Student: The target is dolichol-phosphate mannosyltransferase subunit 1.

Target sequence: MASKEGSRTPPRSRREPGGRAPRQDKYSVLLPTYNERENLPLIVWLLVKSFSESGINYEIIIIDDGSPDGTRDVAEQLEKIYGSDKILLRPREKKLGLGTAYIHGMKHATGNYIIIMDADLSHHPKFIPEFIRKQKEGNFDIVSGTRYKGNGGVYGWDLKRKLISRGANFVTQILLRPGASDLTGSFRLYRKEVLQKLIEKCVSKGYVFQMEMIVRARQLNYTIGEVCN

Starting minibinder: MSEKAKKKFEKEFKEFEKFLKQFQKLFDKKAKKFKKAASSGKGGEKGEKNYKFFQKFPFPTKKNFKKFMKREYEEELERERREEEERQ

Predicted structure:
Amino acid sequence: MASKEGSRTPPRSRREPGGRAPRQDKYSVLLPTYNERENLPLIVWLLVKSFSESGINYEIIIIDDGSPDGTRDVAEQLEKIYGSDKILLRPREKKLGLGTAYIHGMKHATGNYIIIMDADLSHHPKFIPEFIRKQKEGNFDIVSGTRYKGNGGVYGWDLKRKLISRGANFVTQILLRPGASDLTGSFRLYRKEVLQKLIEKCVSKGYVFQMEMIVRARQLNYTIGEVCN
Amino acid sequence: MSEKAKKKFEKEFKEFEKFLKQFQKLFDKKAKKFKKAASSGKGGEKGEKNYKFFQKFPFPTKKNFKKFMKREYEEELERERREEEERQ
């Protein structure tokens, strides 16, 4: 009777990856740069390799904040190598804060999913297919990278002091709770419309921007998956 | 250490070296173009500055690639050990 129980795993959602390779899924990487002349060729090479080997439709948006070291010229050469449909250079005149770089890049993103990561080789692009697989399997709105078990929380006296000086509120107290370590991660995958909504709700412009976005996401009941990287 | 993993890293490093050589050639071509502009006076001071920049493009990225990939290989092994321990 085991084959006759009628207990079936329900069909996966319409977002199952086993169907067609839908052209609508496109991943825009937001890659802010300041003085990353030496790392930029490597991180872009790794990104292109990861996307190409997985057959993923992508674009890489490089937001250079007026680097004096020639980072912009390196980005221009990468655009020539890979094409302007894959490498989008969107420079700014000067350094205006990391969070504002992401906001700026988001305006130019054409993908329906957004990947945020640093250009400093803190994160390996090889995990991108796993982020994507995790998002599709759980239908998550956000997938965040963690180092191990998600230990820790808001770290550092300077960050804590800055949060308090902005008129600490209930949201700030949540950020300081144990288990908030994924709030400091800078390697994340978002649905584009979710990120757009979070940007509308966030008031921070500085380095706490990424933490505020996760706090807001939880307040709005967006689902968050994790990948250990 | 898996012998397969070592071969994968060596193959990947050779692919990156090939990319870096291609990238350096594009920089060299651009440096020559700016050198011509600086010599003719049409590019002036800006052309000479661009020439020096592209001529001096530092490619320590080969060393950085080796360091980065060695770190990632070691971290991958540690993750595999921890996952195996948790299953048991």

Tutor: All structures and binding effects here are computational predictions, with no experimental measurements behind them.

Student: What does the first trial, E15Y/F27Y/E72L, do to the binder?

Tutor: Predicted affinity decreases sharply. In the starting design, E15 on the first helix forms a salt bridge with target K49, F27 rests on target V74 and Q77, and E72 on the second helix lies against target H124. The variant cannot be placed reliably, so its contacts are unknown. Removing the salt bridge may contribute, but no mutation can be singled out.

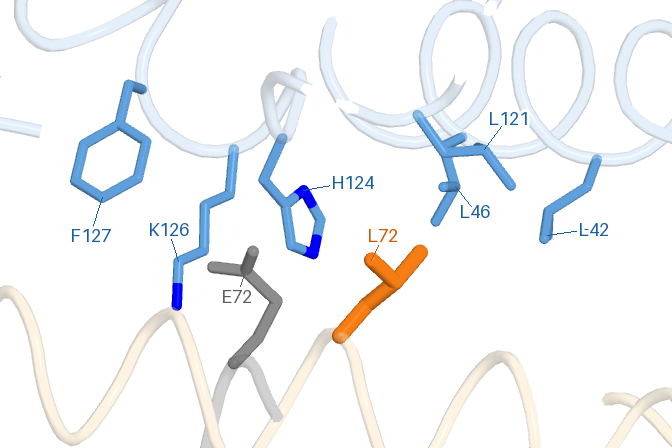
E72L near target L121, H124 and K126, with the variant laid onto the earlier pose, the old side chain gray, the new one orange and target residues blue. Throughout, dashed lines are the polar contacts of just the one model drawn; the discussion ignores those that don't recur across predictions.

Student: What about F54A/R71Y/E76R?

Tutor: This is strongly disfavored by the calculation, again with no dependable pose. In the parent sequence, F54 contacts target D73, R71 hydrogen-bonds to the backbone of target L121, and E76 pairs with target K126. Arginine at 76 could turn that attraction into repulsion, though all these mutations are suspects.

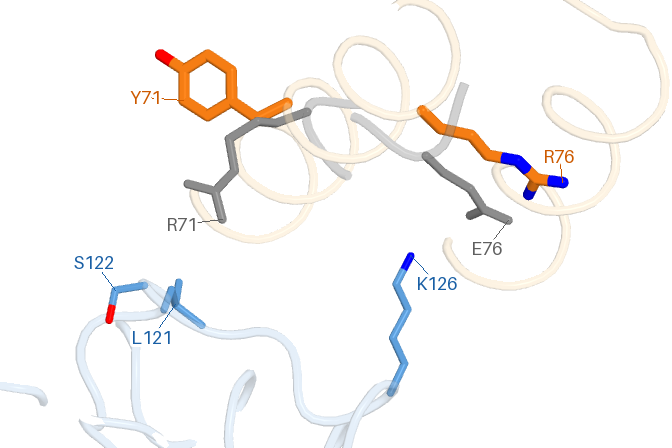
R71Y/E76R with target L121, S122 and K126.

Student: And E12R alone?

Tutor: It is expected to hurt a great deal. E12, on the first helix, sits against target K49. The variant's position is uncertain, but a positive charge beside that lysine is a plausible cause.

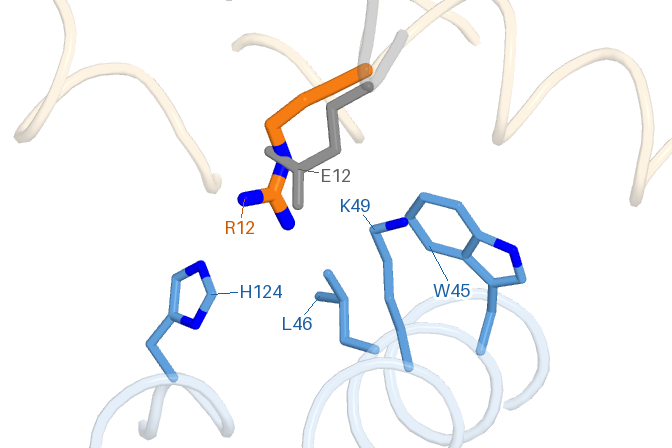
E12R with target W45, L46, K49 and H124.

Student: How does F16W/F65I fare?

Tutor: It is predicted to bind far more weakly. F16 and F65 reach from different helices onto the same hydrophobic patch, target L42 and W45. Enlarging one and shrinking the other may spoil their shared fit, although there is no trustworthy model to confirm this.

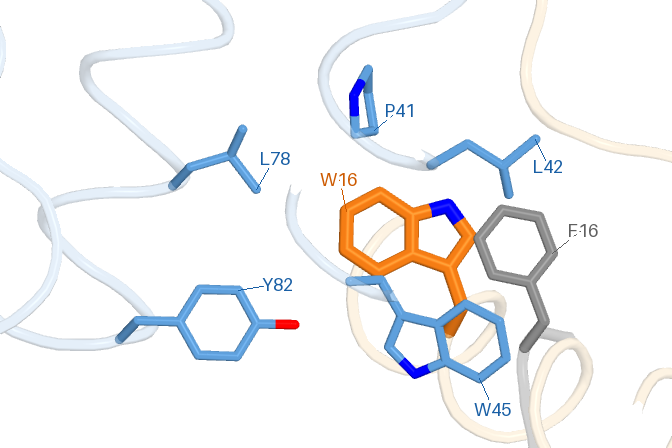
F16W with target P41, L42 and W45.

Student: What if the only mutation is F16L?

Tutor: Predicted affinity drops steeply, and the binder finds no convincing placement. Leucine is still hydrophobic, so I infer that target L42 and W45 call for the particular size and flat shape of phenylalanine.

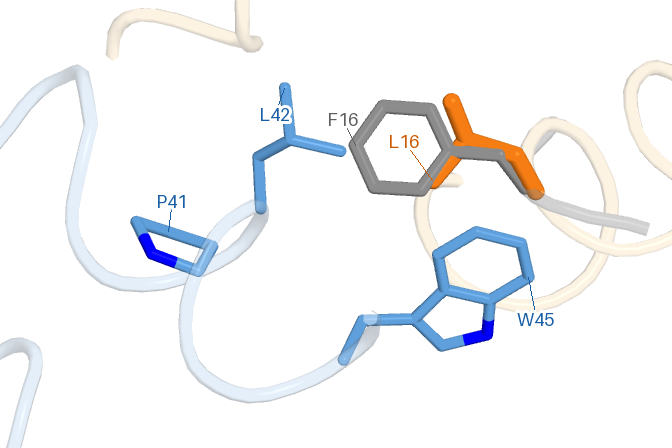
F16L with target P41, L42 and W45.

Student: What does the same substitution do in F27L?

Tutor: It is expected to help. The phenylalanine touches target V74 and Q77, whereas leucine keeps only Q77, and binder N64 gains a hydrogen bond to target N39. Perhaps the smaller side chain lets the helices settle differently. F27L joins the parent sequence.

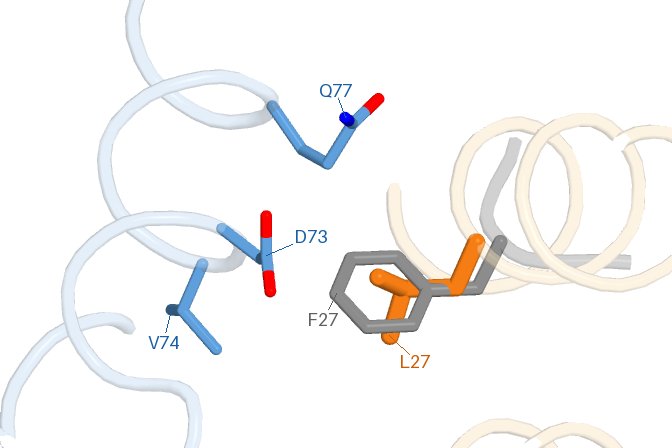
F27L with target D73, V74 and Q77.

Student: And F57V, on the second helix?

Tutor: The calculation disfavors it. In the current parent, F57 lies on target P41, while valine only grazes target R37 and V74. Binder R82 also loses touch with target Y148. Valine is probably too short to cover this surface.

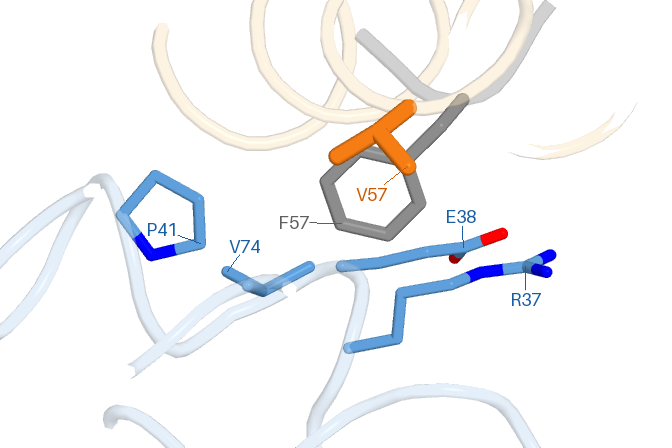
F57V with target R37, E38, P41 and V74.

Student: What happens with F53E?

Tutor: It is expected to hurt badly. F53 leans on target R37, and although glutamate might seem a natural partner for arginine, it makes no lasting contact. Binder F59 and F68 pick up hydrophobic contacts, while E12 leaves target K49. Position 53 appears to need a side chain that can lie along the arginine, which opposite charge alone does not ensure.

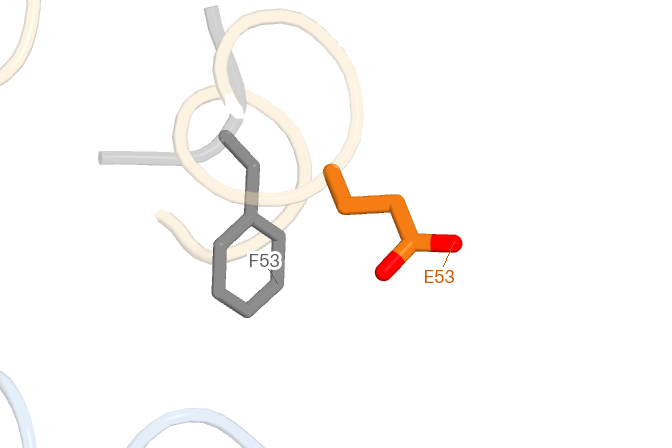
F53E, with the old binder laid onto the new pose and no target residue close enough to be drawn.

Student: How about N50R/F53M?

Tutor: Predicted affinity increases. N50 has no regular partner, but arginine reaches a salt bridge with target D73. Methionine keeps the contact with target R37, adds a backbone hydrogen bond to it and touches target D69, while binder F54 gains target G70. Long, flexible side chains seem to suit this charged region. The credit cannot be divided, and both mutations are carried forward.

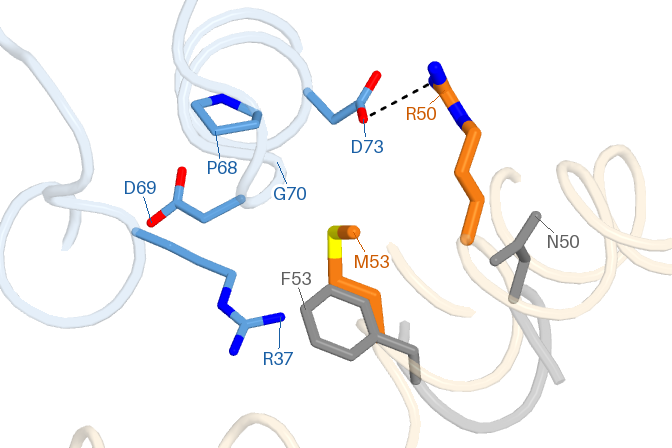
N50R/F53M with target R37, D69, G70 and D73.

Student: What is the effect of F19Y/L26V?

Tutor: The variant is predicted to bind much more weakly. F19 sits among target P41, W45, I81 and Y82. Tyrosine adds a hydrogen bond to the P41 backbone but loses I81, which valine at 26 still touches, as leucine does. Binder K30 also loses its salt bridge to target D73. The hydroxyl may shift the first helix, though L26V could also be responsible.

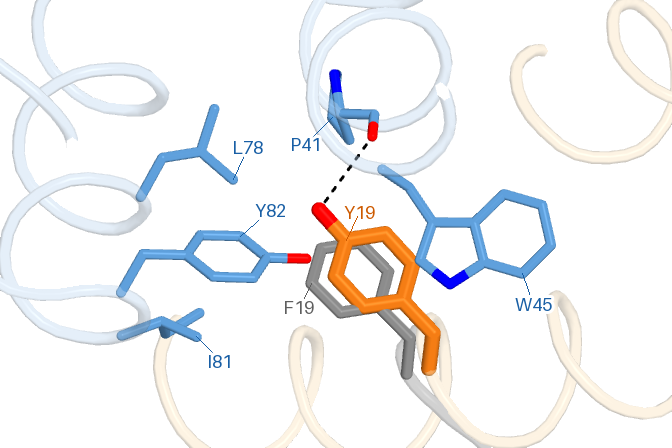
F19Y with target P41, W45, I81 and Y82.

Student: And F54W/F65E?

Tutor: Predicted affinity falls a long way. Tryptophan at 54 hydrogen-bonds to target D73 but gives up target G70. Glutamate at 65 keeps target L42 and loses W45, and the hydrogen bonds from binder M53 and N64 disappear. Placing a charge on a hydrophobic patch is a likely cost, but it is not tested separately.

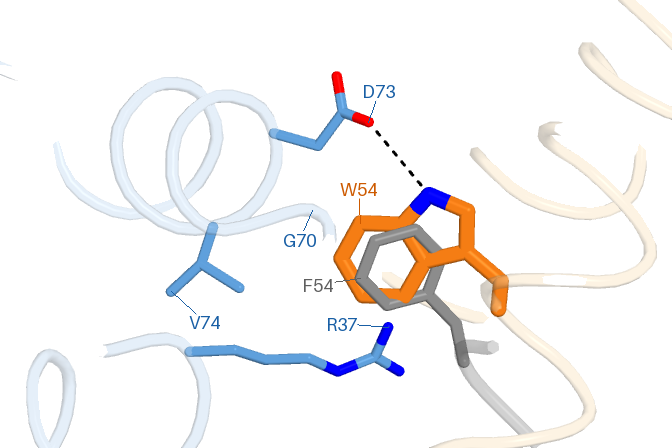
F54W with target R37, G70, D73 and V74.

Student: What comes of F23L/T61V?

Tutor: The calculation favors it. Leucine at 23 gives up target V74 but retains P41, Q77, L78 and I81. T61 hardly reaches target E38, whereas valine, similar in size but nonpolar, rests on both E38 and P41. Binder F19, Q22 and L26 gain contacts along the target helix carrying Q77, L78 and I81, while E12 and E15 lose some around target W45 and K49. That suggests a snugger fit on one side. Both mutations enter the parent sequence.

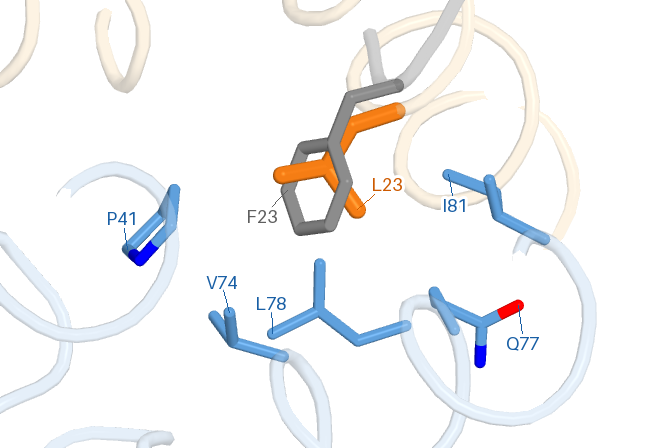
F23L with target P41, V74, Q77, L78 and I81.

Student: What about F19V/F57R?

Tutor: This pair is expected to hurt. F19 now spans target P41, W45, L78, I81 and Y82, of which valine keeps only W45. F57 covers target R37, P41 and V74, while arginine merely brushes R37, a like charge. Since F57V is also disfavored, losing the ring at 57 could be explanation enough.

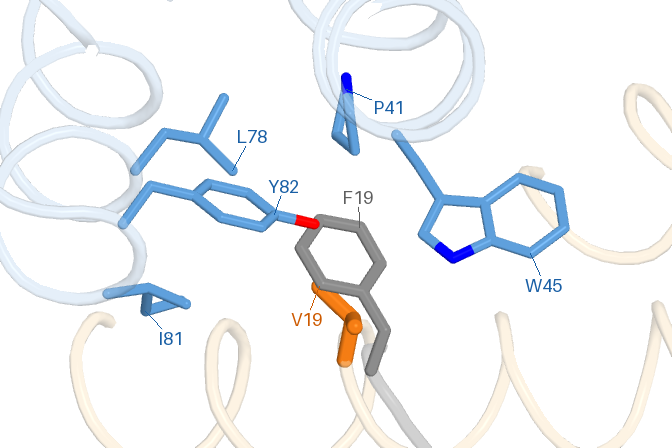
F19V with target P41, W45, L78, I81 and Y82.

Student: How does D28V/K46E/E76D compare?

Tutor: It is predicted to bind more tightly. Binder positions 28 and 46 have no persistent target contact before or after, and the shorter aspartate at 76 preserves the salt bridge to target K126. Binder M53 regains side-chain contact with target R37 but loses its hydrogen bond there and its contact with D69, and binder K30 loses a salt bridge to target D73. The contacts do not explain the gain. All three mutations are kept.

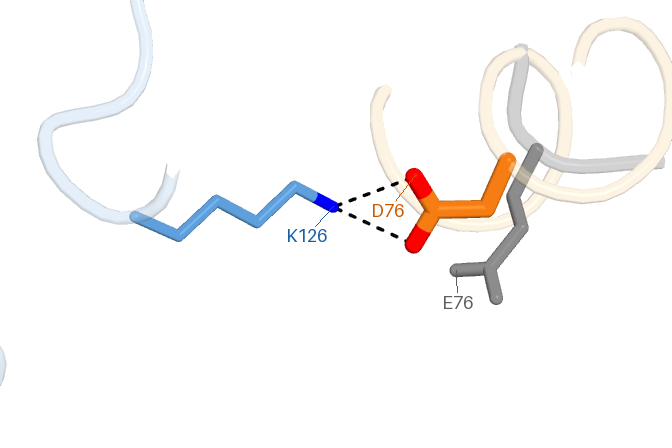
E76D with target K126.

Student: And V61K/R82H?

Tutor: The calculation disfavors it heavily. Lysine at 61 forms a salt bridge with target E38 but loses valine's contact with P41. Histidine at 82 touches target Y148, where the arginine has no stable partner in this parent. Meanwhile binder M53 leaves target R37, F57 leaves P41, and N64 loses its bond to N39. The new contacts seem not to repay that disruption.

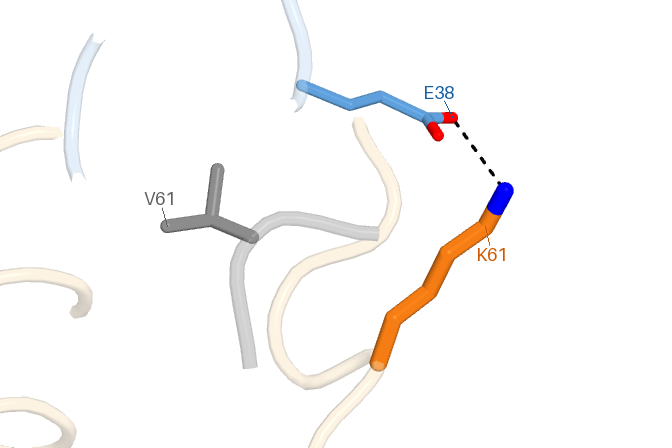
V61K with target E38, the old binder laid onto the new pose.

Student: What does F19L/L23F/R82K do?

Tutor: There is a large decrease in predicted affinity. Leucine at 19 holds only target W45 and I81, and phenylalanine at 23 keeps P41, L78 and I81 but loses Q77. Lysine at 82 just skims target Y148. Swapping ring and leucine may fit the surface poorly, which agrees with the earlier gain from F23L/T61V without isolating position 23.

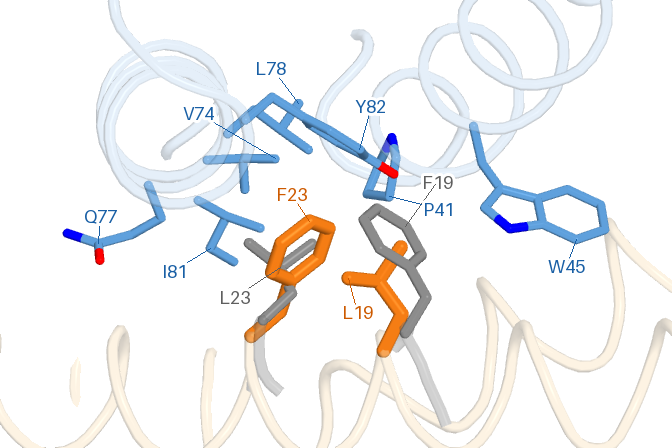
F19L/L23F with target P41, W45, Q77, L78 and I81.

Student: And F19A/M53R?

Tutor: Predicted affinity is about unchanged, so the parent sequence stays. Alanine gives up nearly all of F19's contacts, retaining a faint touch on target W45, while binder F16 gains target P41. Arginine at 53 still lies along target R37 despite their like charges, and adds contact with target D69 and a hydrogen bond to its backbone. Gains may offset losses here, or F19 may matter less than its contacts suggest.

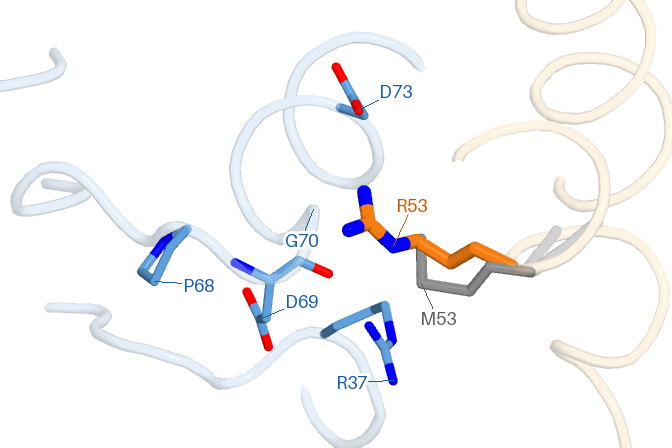
M53R with target R37, P68, D69 and G70.

Student: Which design is best overall?

Tutor: The one carrying F23L/F27L/D28V/K46E/N50R/F53M/T61V/E76D. It is predicted to bind far more tightly than the starting design, with a confidently modelled interface.

Final sequence: MSEKAKKKFEKEFKEFEKFLKQLQKLLVKKAKKFKKAASSGKGGEEGEKRYKMFQKFPFPVKKNFKKFMKREYEEDLERERREEEERQ

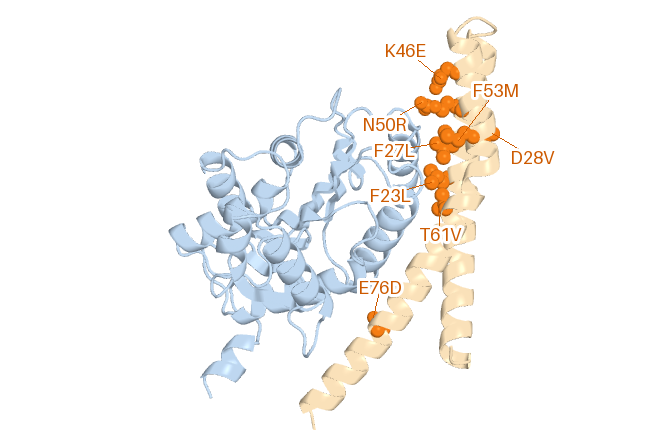
The whole final complex, with the target pale blue, the binder pale orange and side chains that differ from the start as orange spheres.

Student: So what does this target want from a binder?

Tutor: The predictions favor a hydrophobic center with well-matched side chains. Binder F16 and F65 cover target L42 and W45, F68 extends to target L46, L121 and H124, and F57 covers target R37, P41 and V74. Single mutations support keeping the rings at 16 and 57. F19 makes broad contact, though alanine is tolerated there alongside M53R.

Along target Q77 to I81, the favored design has leucines at binder 23, 26 and 27, with the clearest evidence at 27. It also has a small nonpolar valine at 61 against target P41, and a long side chain at 53 along target R37.

Around that center, the predictions favor a design with binder R50 facing target D73, acidic residues at 12 and 15 near target K49, and an acid at 76 facing target K126. Binder N64 and R71 add hydrogen bonds to target N39 and L121.

They argue against arginine at 12, glutamate at 53, and smaller side chains at 16 or 57. Less certainly, because other mutations accompany them, they discourage charges at 61 and 65 and any trade of hydrophobic packing for a new hydrogen bond or salt bridge.